# Mutating a minibinder against BolA-like protein 3

The starting design was an 88-residue minibinder that lay across a helical face and a neighbouring strand of BolA-like protein 3 from an unclassified Panagrolaimus.

Target sequence: MLSLIHKSLFQIRQCSTKALSEDEKAIAKKLLEKFPNAKHINAEDISGGCGTMYRIQIETPEFSGKLKVQQHKMVTDCLQDDIKKWHGLVIETVNPKP

Starting binder: DYYDEVYLYHVPIHKDSSDTITVNARFRDEDNDVTIDITATRTRDGDDVTVDYEVRSNGSLDDYRITVDYDERDGVNQFYIVVERLAQ

A model of the two together, with the target as the first chain:
């Protein structure tokens, strides 16, 4: 009895190491080339690996004094050729809290 | 305090020449249990372009600023949907 319970408790433990895909790295590289002073850049495929929707996180001094929509447009200008292939993206700016 | 939250920006990829384009975006604030659904519509009548949006929520919107903008670039219809959570 206990051996059967013990065997089911040894059922698959999945250890996943999250690493950026090549596509995610390419997007982050484009952003860094456009915004070389950025303090933070991340690109994440949020379409479950299909490469059709991304979350972009970016903090860069070039956003200073701009409205959020303007900051988003600066990002989409950089990625215009890529976003033609996507269904959409989420752009996040992370500002320090006081 | 003032701080930025997750901004939802949805860019429908081109290929729709219809006079009316509708996109849907959802913002979720887990900390306050608020869900905000935004439906944005661009309507074209000849040379005239109008953009409207509707907002639905399960809670108060007083702590949020919603901005919707639209442009066309390189044959792509781009909706900018920005939700900011305002500090108290």
């Amino acid at each position: 009895m206990l051996s059967l319970i013990h065997k089911s408790l040894f059922q698959i433990r999945q250890c996943s190491t999250k690493a950026l895909s090549e596509d995610e790295k390419a997007i982050a590289k484009k952003l860094l080339e456009k915004f070389p002073n950025a303090k933070h850049i991340n690109a994440e495929d949020i379409s479950g690996g299909c490469g059709t929707m991304y979350r972009i996180q970016i903090e860069t001094p070039e956003f200073s004094g701009k409205l959020k929509v303007q900051q988003h447009k600066m990002v989409t200008d950089c990625l215009q050729d890529d976003i033609k292939k996507w269904h959409g993206l989420v752009i996040e700016t992370v500002n320090p809290k006081p | 305090d003032y701080y930025d939250e997750v901004y939802l920006y949805h860019v429908p990829i081109h290929k729709d020449s219809s006079d009316t384009i509708t996109v849907n975006a959802r913002f979720r604030d887990e900390d306050n249990d608020v869900t905000i659904d935004i439906t944005a519509t661009r309507t074209r009548d000849g040379d005239d372009v109008t953009v409207d949006y509707e907002v639905r929520s399960n809670g108060s919107l007083d702590d949020y600023r919603i901005t919707v903008d639209y442009d066309e670039r390189d044959g792509v219809n781009q909706f900018y949907i920005v939700v900011e959570r305002l500090a108290q």

Binder strands 5 and 6 covered the helical face, with Y80 against target H72, K73 and T76. Binder D4, D69 and R73 formed salt bridges with target K68, K73 and D77, respectively, while binder Y9 paired its backbone with target L89.

All structures and binding effects described here were computed, not measured. Each mutant was built on and compared with the reference, the best design up to that point.

## H10N, P12I and D33G

Binder H10 grazed target H87, G88 and L89, P12 grazed H87, and D33 had no steady contact. Against the starting design, this mutant's predicted binding was better, so it became the reference.

The pose shifted: binder N10 packed on target L89, I12 on I83 and L8 on H72, while binder R73 lost its hydrogen bond to target Q80. G33 made no contact. Removing proline may have suited strand 1, but no mutation was tested alone.

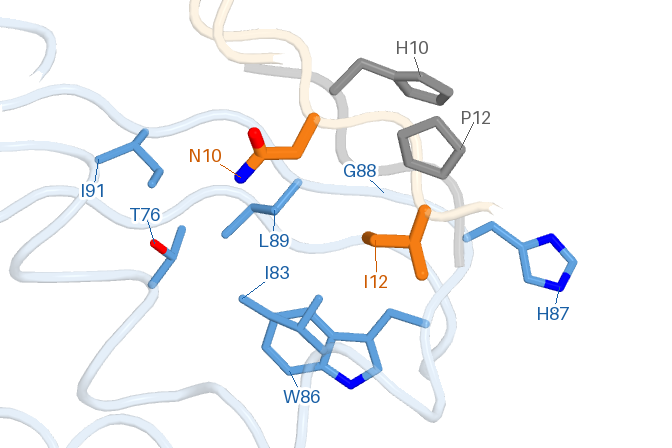
H10N and P12I near target I83, H87 and L89, with old side chains gray, new ones orange and target residues blue. Only one of the repeated predictions is pictured each time, with dashes for its possible hydrogen bonds; a bond that most other predictions lack is treated as absent in the text.

## L8F, Y9D and N10D

Binder L8 rested on target H72 and I91, while Y9 brushed L89 and N10 packed against it. The change hurt predicted binding severely.

No reliable pose emerged. Two new carboxylates beside a hydrophobic strand may have been costly to shield from water.

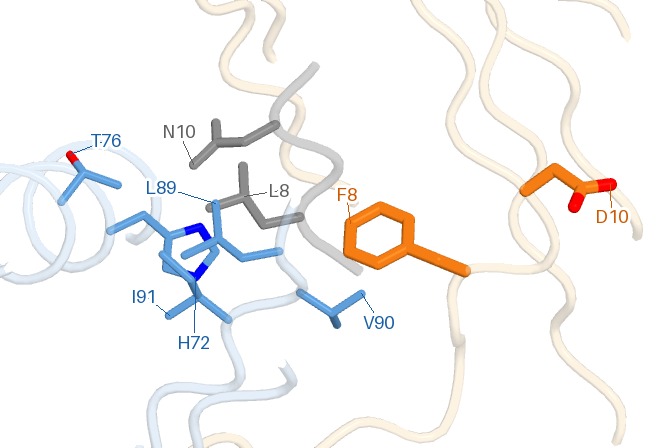
L8F and N10D, overlaid on the reference pose, near target H72, L89 and I91.

## Y80D

Binder Y80 packed on target H72, K73 and T76 and hydrogen-bonded to T76. Aspartate here was predicted to be highly detrimental.

The complex had no dependable pose. This single mutation probably removed a broad packing surface and put a charge in its place.

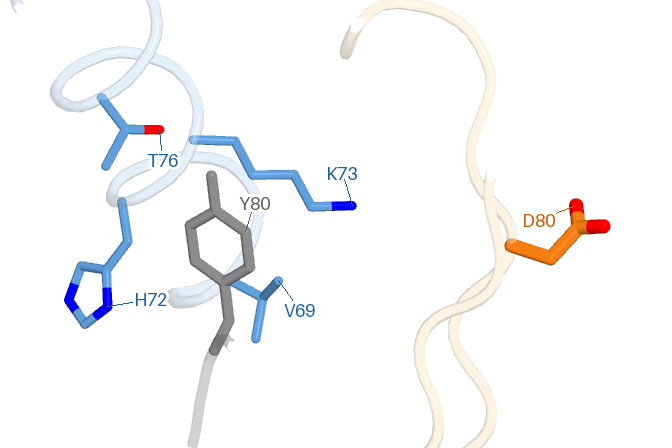
Y80D, overlaid on the reference pose, beside target V69, H72, K73 and T76.

## Y9P, D63G and Y80F

Binder Y9 skimmed target L89, D63 had no lasting contact, and Y80 sat on H72, K73 and T76. This set outperformed the reference in predicted binding and replaced it.

Binder F80 kept the ring's packing and added target V69, suggesting that the hydroxyl was dispensable. P9 grazed target L89 and V90, G63 stayed clear, and L8 left H72. The credit could not be divided.

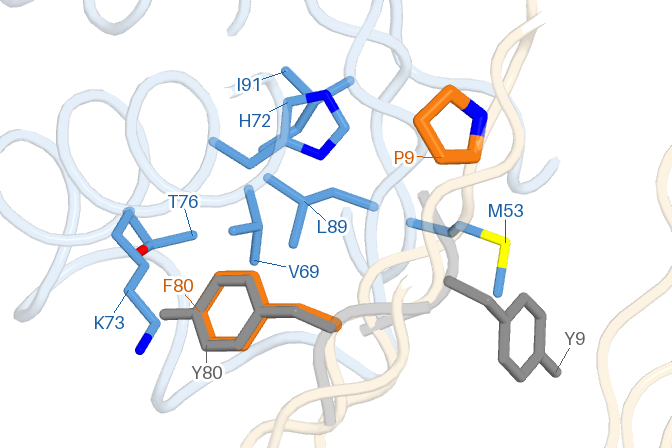
Y80F and Y9P near target V69, H72, K73, T76 and L89.

## Y2W, L8N and V11A

Binder Y2 had no steady partner and L8 packed on target V90. Binder V11 packed on target L89 and I91 and shared a backbone hydrogen bond with L89. The mutant's modelled binding was worse than the reference's.

Neither W2 nor N8 held a contact, and A11 kept only target I91. Lost hydrophobic cover and strand pairing were plausible causes.

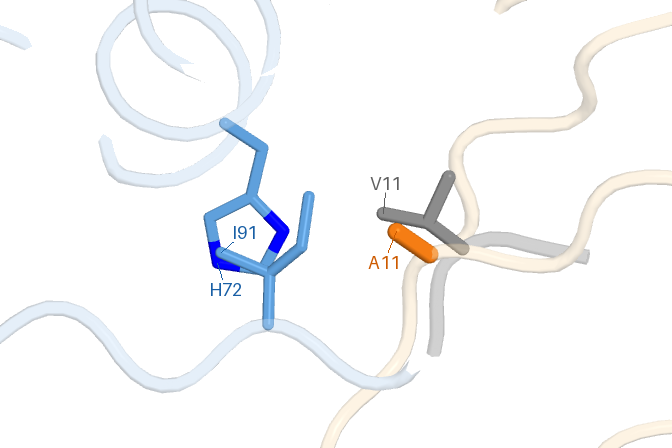
V11A near target H72 and I91, with the old binder overlaid on the new pose.

## D1N

Binder D1 only brushed target K97. The change was about neutral for predicted binding, and the reference stayed.

N1 held no contact, though binder D69 gained packing on target K73. The terminal charge seemed to matter little.

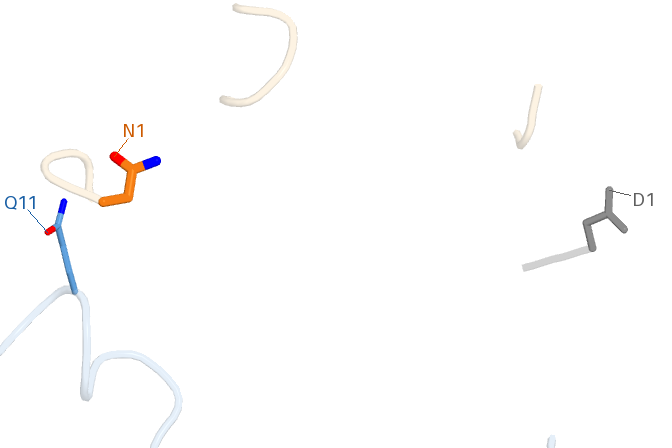
D1N and target Q11, with the old binder overlaid on the new pose.

## D1E, I13M and K15I

Binder D1 grazed target K97. I13 packed on target I83, H87, G88 and L89, pairing backbones with H87, while K15 lay against target K84 and hydrogen-bonded to its backbone. These mutations were predicted to be detrimental.

M13 merely skimmed target H87 and G88, and E1 and I15 held no contacts. A new hydrogen bond from binder D74 to target Q80 apparently could not offset the looser grip around this loop.

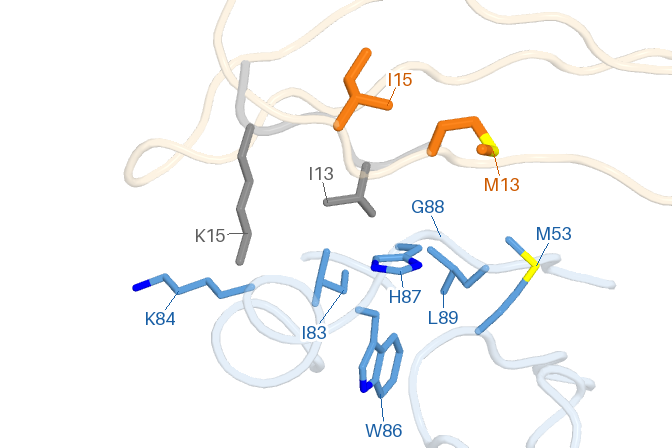
I13M and K15I near target I83, K84, H87, G88 and L89.

## K15Y, V82T and E84L

Binder K15 held target K84, V82 packed on target K68 and V69, and E84 lay against K68. This set fell far short of the reference in predicted binding.

No trustworthy pose was found. Possible costs included a hydroxyl beside target V69 and a lost negative charge near K68.

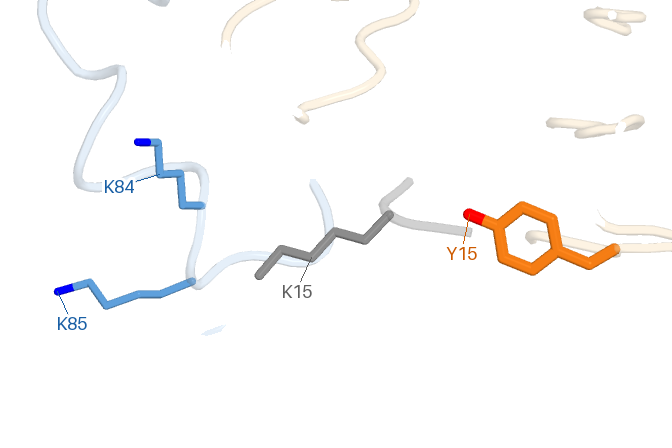
K15Y, overlaid on the reference pose, near target K84 and K85.

## K15L, V82R and E84Q

The same three binder residues, resting on target K84, K68 and V69, were mutated differently. Compared with the reference, predicted binding was far worse.

The pose was again unresolved. Arginine may have crowded target V69 and repelled K68, while leucine could not supply lysine's side-chain hydrogen bond.

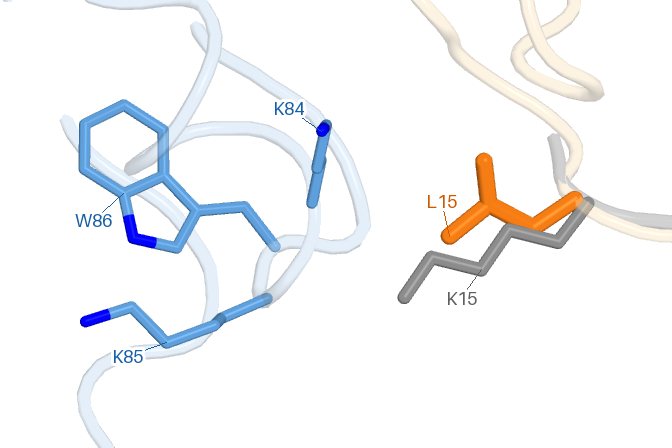
K15L, overlaid on the reference pose, near target K84, K85 and W86.

## V6D, I12W and D52E

Binder V6 packed on target E92, I12 grazed H87 and G88, and D52 had no steady partner. The change greatly hurt modelled binding.

No convincing pose remained. Charge repulsion from target E92 or tryptophan's bulk could have been responsible.

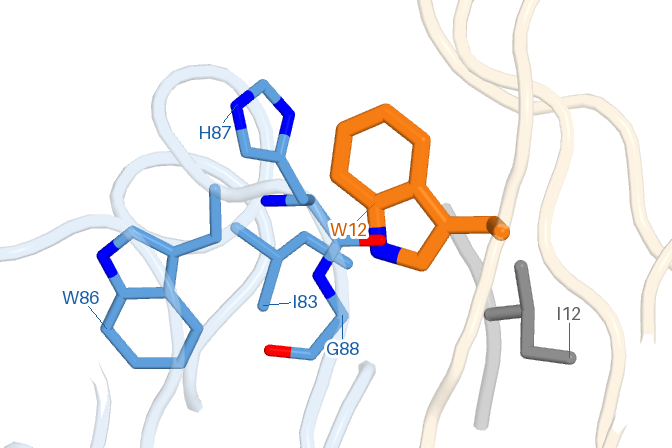
I12W, overlaid on the reference pose, near target I83, W86, H87 and G88.

## P9A, K15M and E84N

Binder P9 brushed target L89 and V90, K15 held K84, and E84 packed on K68. The combination was predicted to be strongly detrimental.

It gave no reliable pose. Losing proline's rigidity and two charged side chains offered several explanations, none isolated.

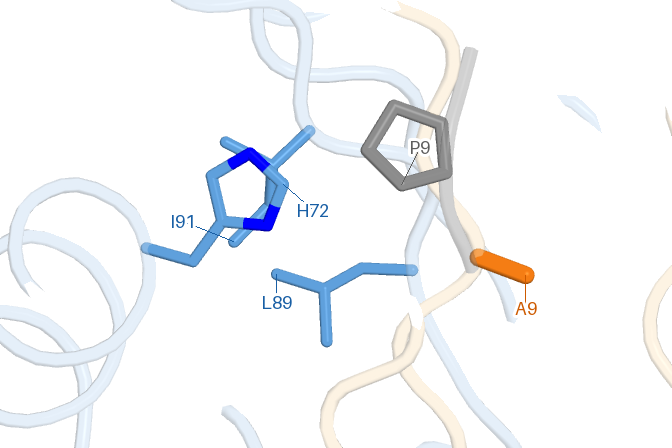
P9A, overlaid on the reference pose, near target H72, L89 and I91.

## D1N, K15H and R73E

Binder D1 grazed target K97 and K15 held K84, while binder R73 salt-bridged to target D77 and packed on Q80. This set badly underperformed the reference in predicted binding.

The pose was uncertain. Since D1N alone had been about neutral, suspicion fell on K15H and on R73E, which could have turned attraction to target D77 into repulsion.

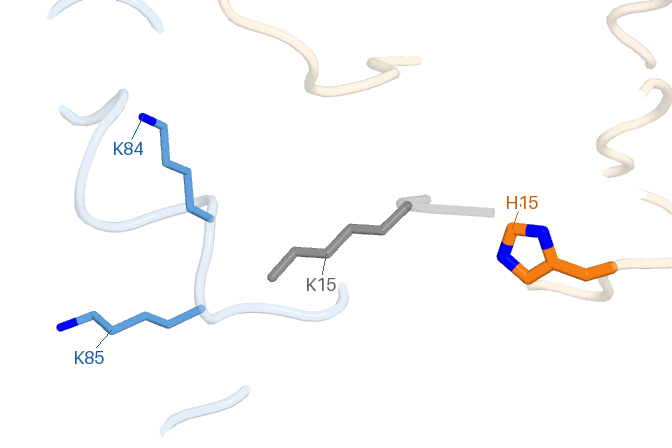
K15H, overlaid on the reference pose, near target K84 and K85.

## P9Y, N10Y and F80Y

Binder P9 and N10 skimmed target L89 and V90, and F80 covered V69, H72, K73 and T76. The mutant's predicted binding was far worse than the reference's.

No dependable pose formed. Tyrosines 9 and 80 had both appeared in earlier references, making N10Y a suspect, though the combination may have mattered.

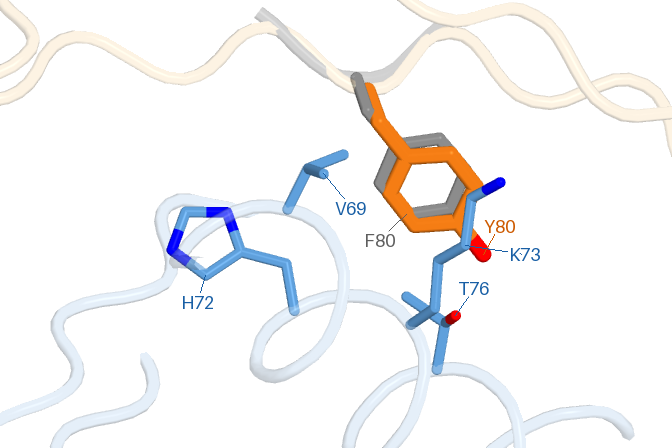
F80Y, overlaid on the reference pose, beside target V69, H72, K73 and T76.

## A40V, D71E and Q78I

Binder A40 and D71 had no steady contacts, while Q78 hydrogen-bonded to target Q80 and packed on I83. The change helped predicted binding, and all three mutations entered the reference.

Binder E71 packed on and salt-bridged to target K73, despite lying near negatively charged D77, and binder D69 also gained packing on K73. I78 stayed on target I83, and V40 made no contact. Glutamate's longer reach and isoleucine's nonpolar surface may both have contributed.

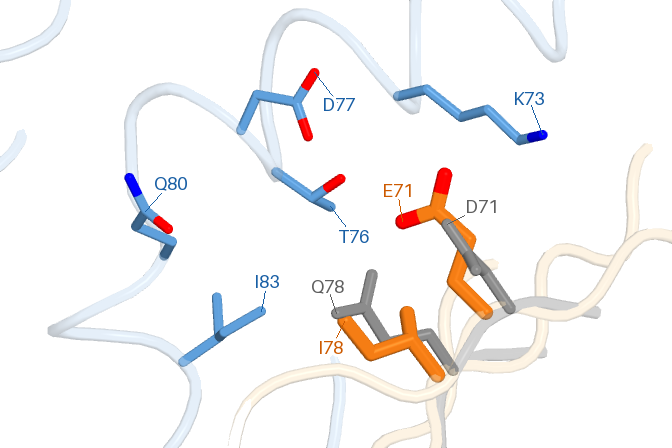
Q78I and D71E near target K73, D77, Q80 and I83.

## E5F, R73N and V82A

Binder E5 brushed target E92 and T93, R73 salt-bridged to D77, and V82 packed on V69. These mutations were predicted to be very detrimental.

F5 held no contact, N73 hydrogen-bonded to target Q80, and A82 only grazed K68, V69 and H72. Binder E71 also left target K73. Two lost salt bridges and thinner packing probably explained the drop.

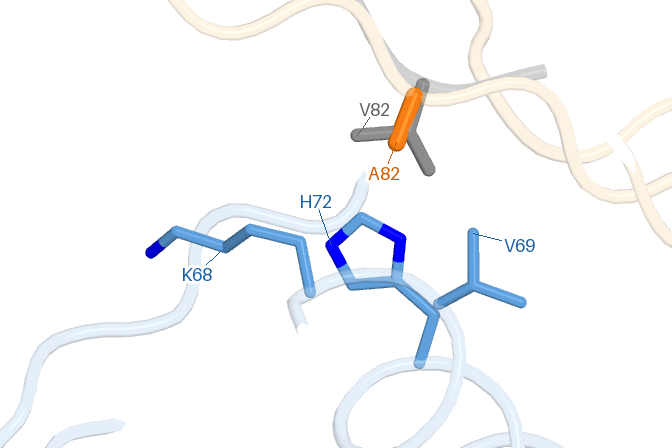
V82A near target K68, V69 and H72.

## I13F

Binder I13 packed on target I83, W86, H87, G88 and L89 and paired backbones with H87. The mutant outperformed the reference in predicted binding and took its place.

F13 kept those contacts and reached target T76, suggesting that a rigid ring filled this site better than isoleucine or flexible methionine. Binder P9 gained target M53, R73 regained its hydrogen bond to Q80, and K15 moved its hydrogen bond from the backbone of target K84 to that of W86. Binder V11 and E71 lost packing on target L89 and K73, respectively.

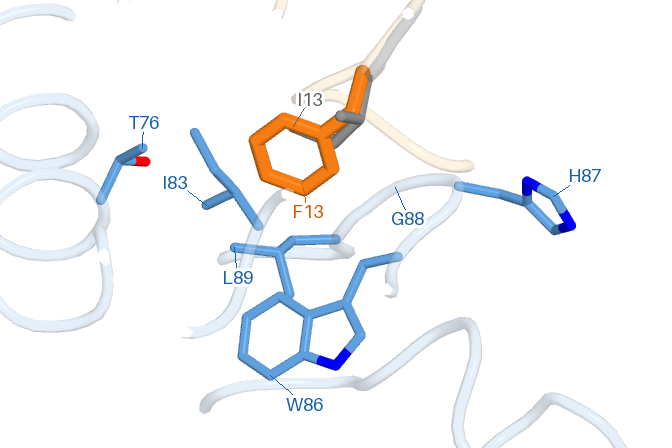
I13F among target T76, I83, W86, H87, G88 and L89.

## The resulting design

The I13F mutant was the best overall, with a confidently modelled interface and far better predicted binding than the start. It carried Y9P, H10N, P12I, I13F, D33G, A40V, D63G, D71E, Q78I and Y80F.

Final binder: DYYDEVYLPNVIFHKDSSDTITVNARFRDEDNGVTIDITVTRTRDGDDVTVDYEVRSNGSLDGYRITVDYEERDGVNIFFIVVERLAQ

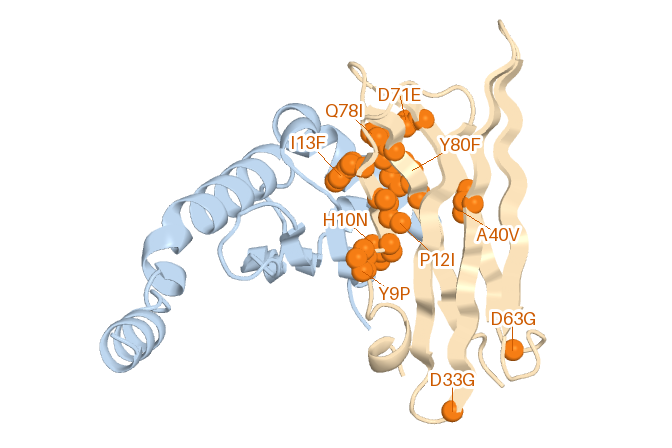
The final complex, with the target pale blue, the binder pale orange and side chains that differ from the start as orange spheres.

## What this target wants from a binder

The predictions favored two aromatic anchors, each supported by a single mutation: binder position 13 among target T76, I83 and W86 through L89, and position 80 over V69, H72, K73 and T76. Phenylalanine suited both.

The remaining evidence came from combined mutations and was less certain. It favored backbone pairing from binder N10, V11 and F13 to target L89 and H87, with branched hydrophobic side chains at binder 11, 78 and 82 covering target I91, I83 and V69. Around these, it favored binder K15 near target K84 and W86, R73 opposite D77, and acidic side chains at binder 69, 71 and 84 near target K73 and K68.

The predictions disfavored aspartate at binder 80, acidic residues along the target's hydrophobic strand, smaller side chains at 11 or 82, and sets that replaced K15, R73 or E84.